Designing a Minibinder Against a Phosphoesterase

The binder covers a patch of a phosphoesterase made up of a strand, its neighbouring loops and a short helix. This surface mixes nonpolar side chains with charged ones and exposed backbone. The binder, a helical protein of 63 residues, meets it with its second and third helices and the loop between them.

Target sequence: MDRGCKMKIGLISDTHDNIPVIKKIFKHFEDANIRNVIHLGDIISPFVFKFIREVYTGNLYAVFGNNDGEKLFLKEMAKKFNIALYKAPHILKLNGKTIVMMHEPLFIEELPRLEVFDVIAFGHTHEIVSKKVGKTLLINPGEACGYLTGKSTYVELDLDTLEVNLEELDERS

Starting binder: SEELERLYAQMENMTAEERIAFFARAIMEAAARSPEGSDSEELDHLLYLFMRTVAYFPAKEQQ

Predicted starting complex, target first:
Amino acid sequence: MDRGCKMKIGLISDTHDNIPVIKKIFKHFEDANIRNVIHLGDIISPFVFKFIREVYTGNLYAVFGNNDGEKLFLKEMAKKFNIALYKAPHILKLNGKTIVMMHEPLFIEELPRLEVFDVIAFGHTHEIVSKKVGKTLLINPGEACGYLTGKSTYVELDLDTLEVNLEELDERS
Amino acid sequence: SEELERLYAQMENMTAEERIAFFARAIMEAAARSPEGSDSEELDHLLYLFMRTVAYFPAKEQQ
Repeated sequence: MDRGCKMKIGLISDTHDNIPVIKKIFKHFEDANIRNVIHLGDIISPFVFKFIREVYTGNLYAVFGNNDGEKLFLKEMAKKFNIALYKAPHILKLNGKTIVMMHEPLFIEELPRLEVFDVIAFGHTHEIVSKKVGKTLLINPGEACGYLTGKSTYVELDLDTLEVNLEELDERS
Repeated sequence: SEELERLYAQMENMTAEERIAFFARAIMEAAARSPEGSDSEELDHLLYLFMRTVAYFPAKEQQ
């Protein structure tokens, strides 16, 4: 019996105000009963949180990205829509796991040497990354927006096993 | 800042391994005190301090 062992979380990044894609992905999270989602930055519009809450009722933890210029307004709207928004880097504890949330991948070769982090999640590069260094999973879910690569991606991560399930939406067809 | 100056002075004679061990212990102890899903300014600050030591001592680690 899998009591308390199944803790799937969503990882998404670099949504760049692509509202239709954001709503599709968060509806998938809702339908899959994924109760915790981490957004690794470059949200852009403060109104994104309203559109997320139209389809998603779970917990959302986010960090600012380098293109998130409306920081005060983003903070206000995050508060209004019950979204936890932090300055990167931020450490989150979920399901007994210690997760580093960042946007820009700072010191990602040094941080695993501490052997105290289970996951280091980041965005910014729009490049999909999934690799273990010691006990630590380094992960970038790629870009949700699809603007730079032509692919809209996100991750479902099992926090108990660190199994990574990369998902792709085809936004252009 | 004053905190960083004291930190760098304390760590001046440490090896890279000793600095890692120091922060690993501090972070592990702080994580044990941190509730599920909570904000932890202490953990974020320790991460910040570790990153600053990595930036400050890179030449000494390469010898």

Nothing here is measured: the structures are modelled, and each change in binding is a prediction of how well the mutant's interface holds together. Each mutant is made from the baseline, the best design so far, and compared with it. Mutations are always in the binder.

1. Problem: After L47->Y and V54->I, both in helix 3, does the binder bind the target more or less avidly?

Solution: Much less avidly, the model predicts. L47 rests against target P89 and I91, and tyrosine reaches further, to V100 and L111. I54 keeps the valine's partners, target F107 and E110, while binder M51 loses touch with P89. A bulky ring with a polar hydroxyl may fit poorly among these nonpolar residues, though the pair of mutations leaves the cause uncertain. The starting design remains the baseline.

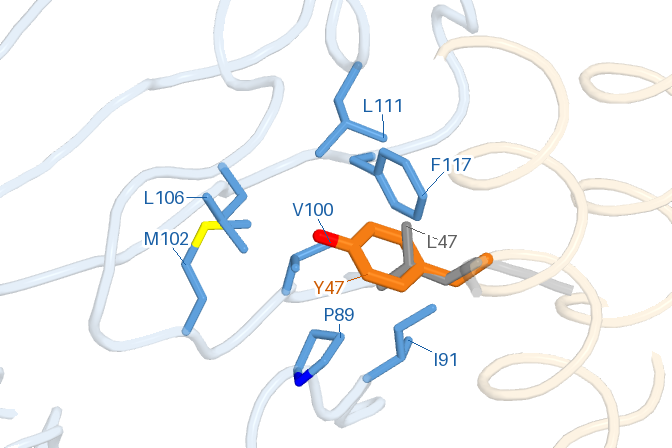
L47->Y near target P89, I91, V100 and L111, with the old side chain gray, the new one orange and target residues blue. Only one of the repeated predictions is pictured each time, with dashes for its possible hydrogen bonds; a bond that most other predictions lack is treated as absent in the text.

2. Problem: Does the E36->A mutant bind the target more tightly than the baseline does?

Solution: No, far less tightly, by prediction. From the binder's loop, E36 lies against target L94 and N95 and hydrogen bonds to the backbone of N95 and G96. Alanine has neither the reach nor the acceptor atoms, and only grazes target K93. The glutamate appears to anchor the loop, and it stays.

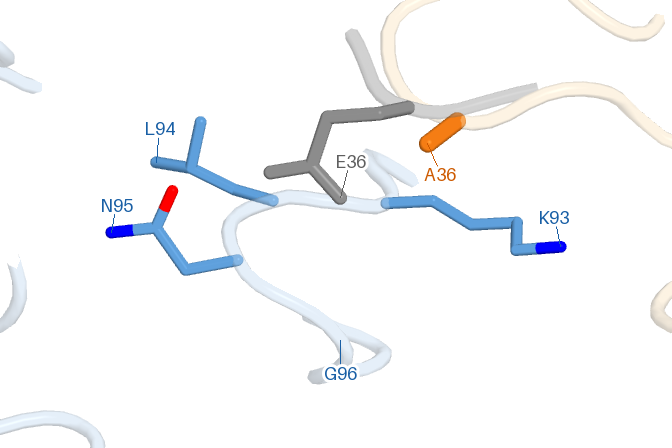
E36->A beside target K93, L94, N95 and G96.

3. Problem: Could A16->E and S34->A give the binder a tighter hold on the target?

Solution: Yes, a tighter hold is predicted. In helix 2, A16 has no lasting contact, whereas glutamate forms a salt bridge with target R113. In the loop, S34 gives up a backbone hydrogen bond to target K93, which the alanine scarcely reaches. The new charge pair is a plausible source of the gain, but this mutant cannot separate the two effects. Both mutations enter the baseline.

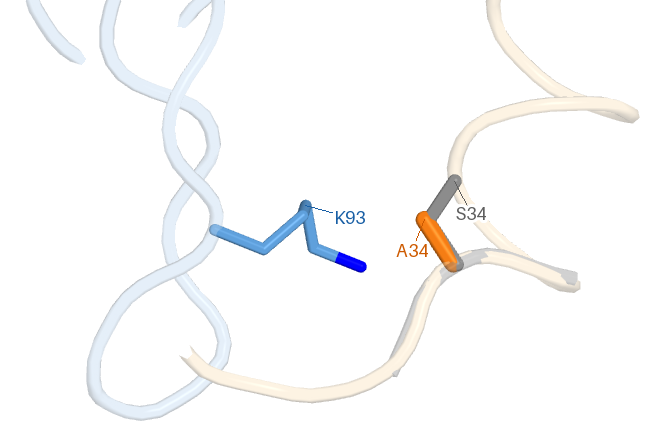
S34->A beside target K93.

4. Problem: With A31->I and L47->F, does the binder still hold onto the target as well as before?

Solution: No, it is expected to hold on far less well. I31, in helix 2, keeps its backbone hydrogen bond to target K93 and adds packing against K93, T98 and V116. F47 extends beyond target P89 and I91 to V100, M102, L111 and F117, while binder F50 loses contact with E110. Both mutants with a ring at 47 fare badly, which suggests crowding, although each carries a second mutation. The baseline stands.

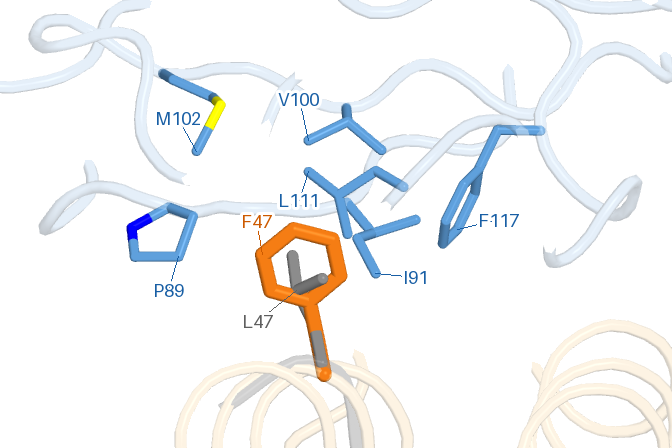
L47->F among target P89, I91, V100, M102, L111 and F117.

5. Problem: Is A31->I worth making by itself?

Solution: Not for binding; no change is expected. The backbone bond to target K93 persists, and the larger side chain leans on K93 and T98 to no evident benefit. Since isoleucine is tolerated here, L47->F becomes the likelier cause of the previous loss. We keep A31.

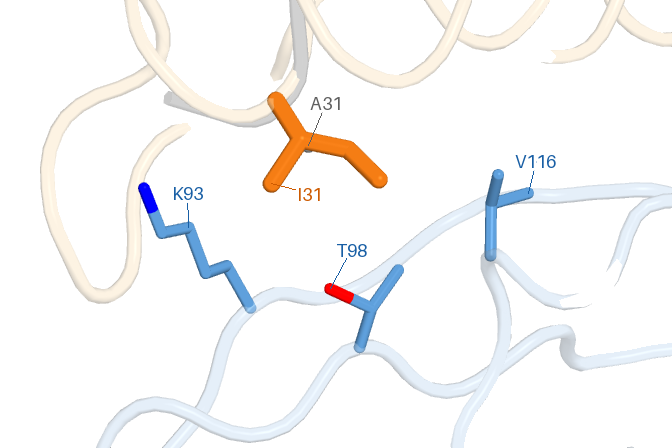
A31->I near target K93, T98 and V116.

6. Problem: After I27->K in helix 2, is binding more or less avid?

Solution: Far less avid, it seems from the model. I27 nestles against target V116 and F117, both nonpolar. With lysine, the model cannot place the binder reliably, so we have no new contacts to read. Burying a charge against that greasy surface would probably be costly. I27 stays.

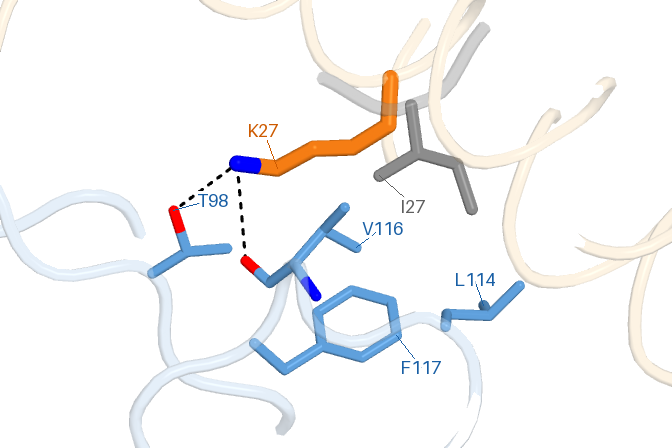
I27->K with target T98, L114, V116 and F117.

7. Problem: Does the E36->M mutant bind more tightly than the baseline?

Solution: No, it is predicted to bind less tightly. Methionine is long enough to lie along target K93, L94, N95 and G96, but the glutamate's hydrogen bonds to the backbone are gone. The loss is smaller than with alanine, so packing seems to replace only part of what the carboxylate provides. We keep E36.

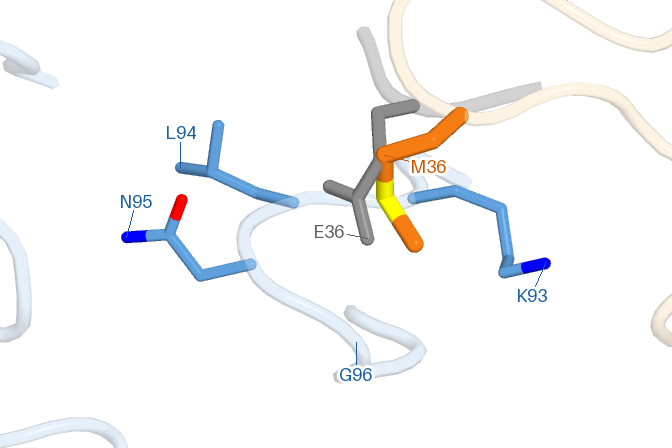
E36->M alongside target K93, L94, N95 and G96.

8. Problem: Could D39->G, in the loop, tighten the binder's hold?

Solution: Yes, the model gives it a tighter hold. D39 touches target Y86 and hydrogen bonds to it, while glycine merely brushes I91 and K93. Next door, binder S38 gains a backbone hydrogen bond to target H90, and E36 stops packing against N95 but keeps its hydrogen bonds. Glycine allows backbone angles that other residues resist, and may let the loop settle better along the target's strand. G39 joins the baseline.

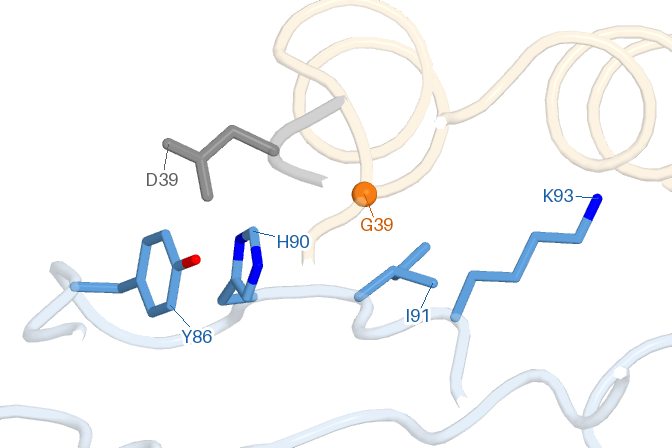
D39->G near target Y86, H90, I91 and K93.

9. Problem: Does the A32->D mutant still hold onto the target as well as before?

Solution: Yes, about as well, by prediction. A32 in helix 2 only skims target K93. We might expect aspartate to pair with that lysine, but it makes no lasting contact. A nearby opposite charge does not guarantee a salt bridge. The baseline is unchanged.

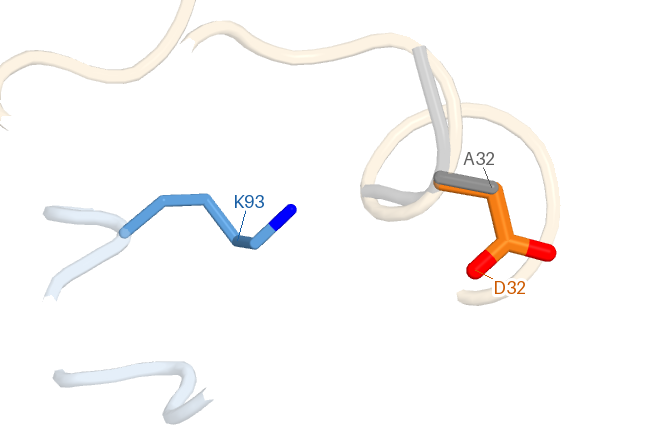
A32->D near target K93.

10. Problem: Is it worth combining A31->I with R52->N in helix 3?

Solution: Probably not; binding is predicted to fall. I31 retains the backbone bond to target K93 and touches T98, and neither arginine nor asparagine at 52 engages the target. Elsewhere, binder I27 gains target L114, A34 gains a backbone bond to K93, and A55 gains F107. Meanwhile binder L47 loses target L111, and V54 loses F107 and E110. R52->N may shift helix 3 indirectly, but it is not tested alone. Neither mutation is kept.

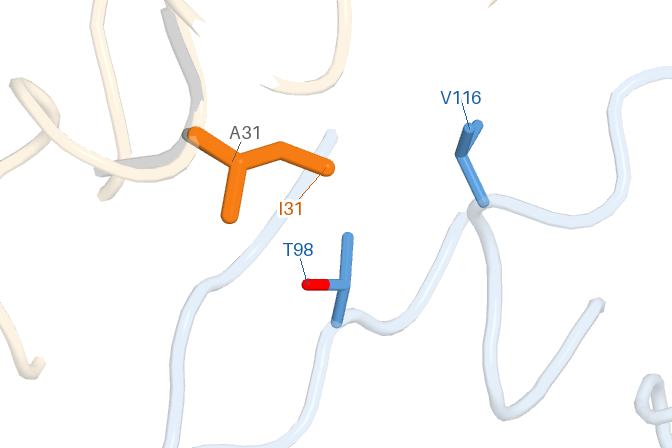
A31->I near target T98 and V116.

11. Problem: After M28->Q in helix 2, does the binder bind more or less avidly?

Solution: Apparently neither; predicted binding looks unchanged. M28 rests on target V116, and the more polar glutamine hardly touches it. This contact seems dispensable, in contrast to that of its neighbour I27. With nothing gained, M28 stays.

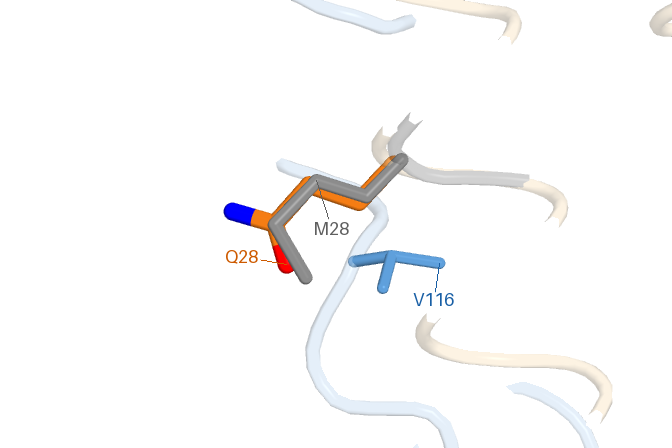
M28->Q beside target V116.

12. Problem: Now that the baseline carries G39, does A31->I alone make it bind more tightly?

Solution: No, about as tightly in the model. I31 again keeps the backbone bond to target K93 and touches T98, and binder A34 picks up a backbone bond to K93. This neutral result points to R52->N, alone or in combination, as the source of the loss in mutant 10. A31 remains.

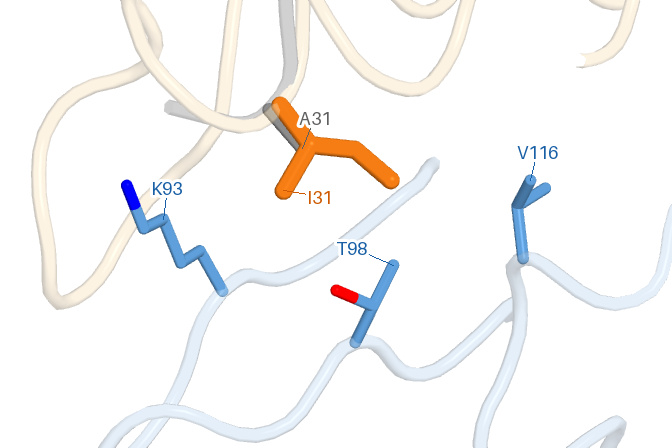
A31->I with target K93, T98 and V116.

13. Problem: Could L49->Q give the binder a tighter hold?

Solution: No, the predicted hold stays similar. Although position 49 belongs to helix 3, neither leucine nor glutamine there keeps contact with the target, so a polar swap has little to disturb at the interface. The baseline stands.

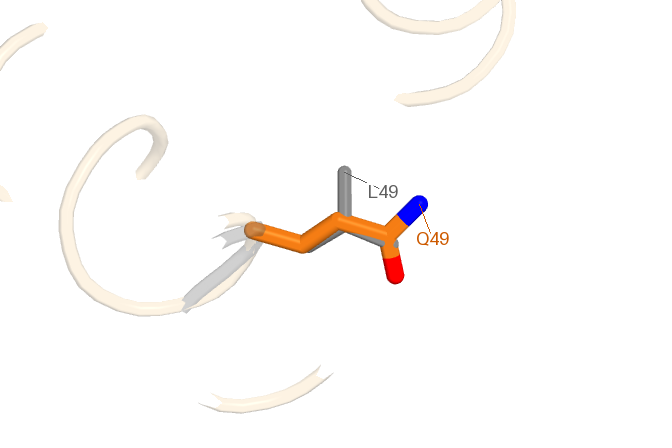
L49->Q, with no target residue close enough to draw.

14. Problem: Does the E36->R mutant hold on as well as the baseline?

Solution: No, it is predicted to hold on less well. The packing on target L94 and the hydrogen bonds to the backbone of N95 and G96 disappear, leaving a glancing contact with K93. Arginine donates hydrogen bonds where glutamate accepts them. Alanine, methionine and arginine all lose these bonds and all fare worse, which suggests the site needs an acceptor. E36 stays.

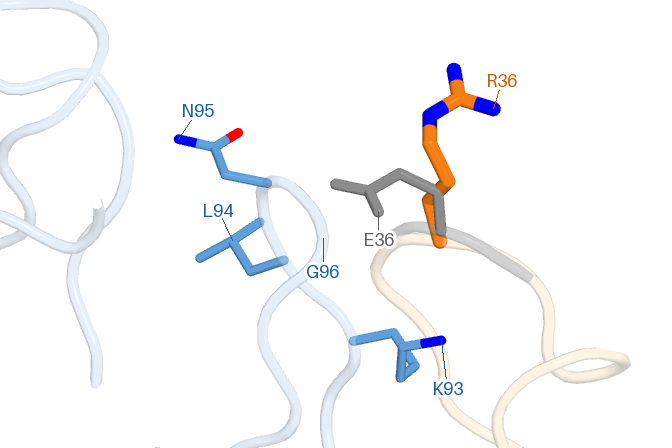
E36->R near target K93, L94, N95 and G96.

15. Problem: Are L7->I and E17->D worth making together?

Solution: Not for binding; the prediction is about the same. Position 7, in helix 1, stays clear of the target with either side chain. In helix 2, E17 has no persistent partner, while the shorter aspartate forms a salt bridge with target R113. Neither mutation is carried forward.

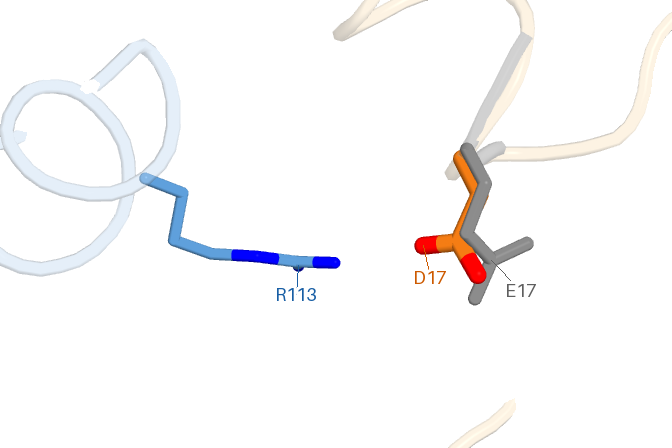
E17->D beside target R113.

16. Problem: After E17->D alone, is binding more or less avid?

Solution: Neither, as far as the model can tell. The salt bridge to target R113 appears again, so L7->I does not seem to have been masking a gain. Binder E16 already pairs with this arginine in the baseline, and another acid may have little to add. We keep E17.

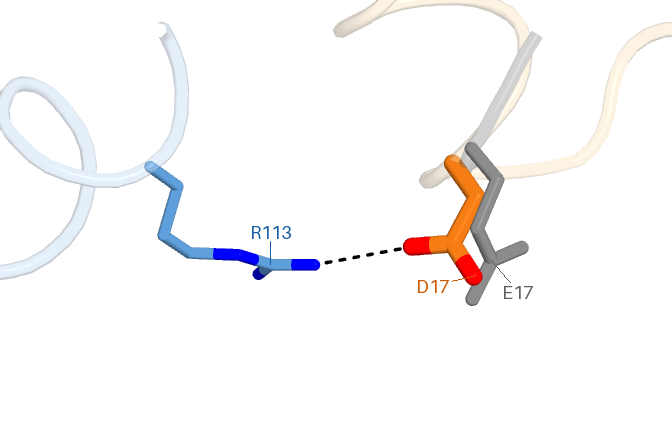
E17->D, as a single mutation, beside target R113.

17. Problem: Does the mutant with A24->S and S38->A bind more tightly than the baseline?

Solution: No, it is expected to bind about as tightly. In helix 2, A24 packs against target L114, whereas serine hydrogen bonds to that residue's backbone. In the loop, the backbone bond from position 38 to target H90 gives way to one between the main chains of A38 and target K93. Each position trades one interaction for another, perhaps evenly. Neither mutation is kept.

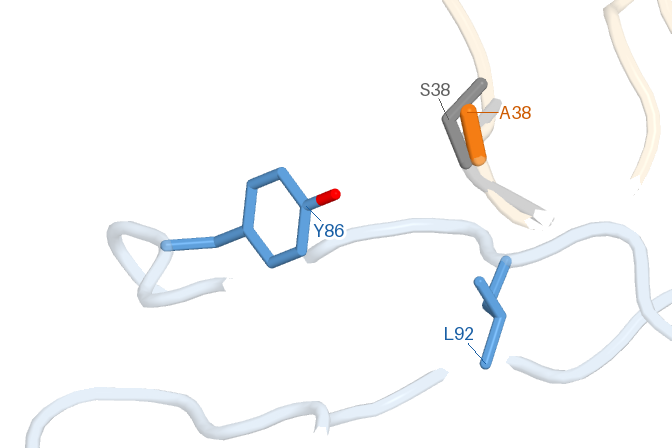
S38->A near target Y86 and L92.

18. Problem: Could G37->M, in the loop, give a tighter hold?

Solution: No, the computed hold stays similar. Position 37 bonds to target K93 main chain to main chain, which methionine does too. Binder E16 gains packing on target R113, A34 a backbone bond to K93, and E36 packing on N95. These additions bring no evident gain, and the contacts do not say why. G37 remains.

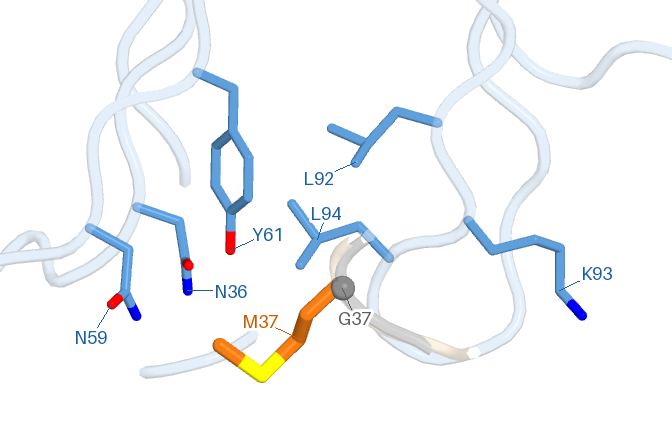
G37->M among target N36, N59, Y61, L92, K93 and L94.

19. Problem: With E16->Y, does the binder still hold onto the target as well as before?

Solution: No, a weaker hold is predicted. Tyrosine lies against target R113 but gives up the salt bridge, and binder A55 gains a contact with target F107. The arginine appears to prefer an opposite charge to a ring, which supports a role for A16->E in the gain of mutant 3. E16 stays.

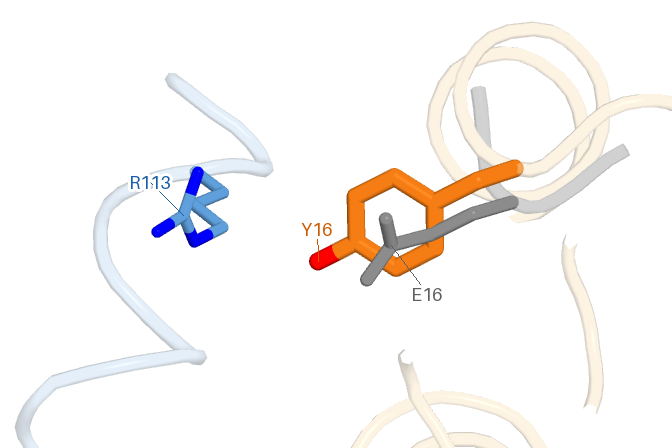
E16->Y beside target R113.

The best design overall is mutant 8, carrying A16->E, S34->A and D39->G. It is predicted to bind better than the starting design, and its interface is modelled with confidence.

Final binder: SEELERLYAQMENMTEEERIAFFARAIMEAAARAPEGSGSEELDHLLYLFMRTVAYFPAKEQQ

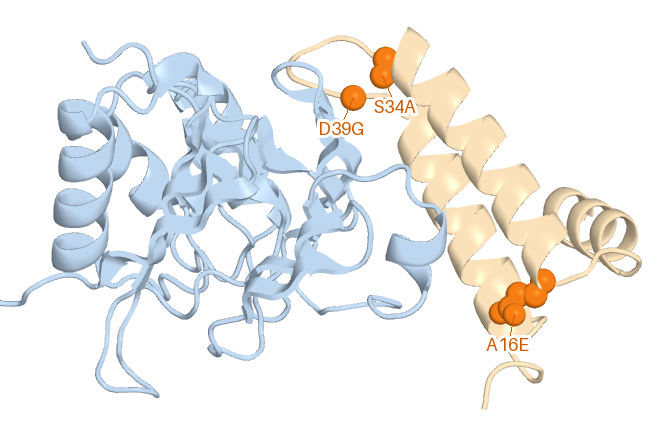
The whole final complex, with the target pale blue, the binder pale orange and the side chains that differ from the start as orange spheres.

What does this target want from a binder? The predictions favor a nonpolar core of well-fitted side chains. From helix 2, binder I20 and A24 meet target L114, and I27 covers V116 and F117. From helix 3, binder L43, L47, F50, M51 and V54 spread over target P89, I91, F107, E110, L111 and L114. Of these, the mutants argue most clearly for keeping 27 nonpolar and, less directly, for leucine over an aromatic ring at 47.

Around that core, the predictions favor glutamate at 36 to bond with the backbone of target N95 and G96, glutamate at 16 to pair with R113, and glycine at 39. Backbone hydrogen bonds from binder positions 31, 37 and 38 tie it to target K93 and H90, helped by D44, which bonds to H90 and I91 but is never varied.

The predictions weigh against lysine at 27, against losing either glutamate and, tentatively, against asparagine at 52. More bulk at 31 or 37 and another salt bridge from 17 bring no predicted gain, so an added contact is not in itself a reason to expect better binding.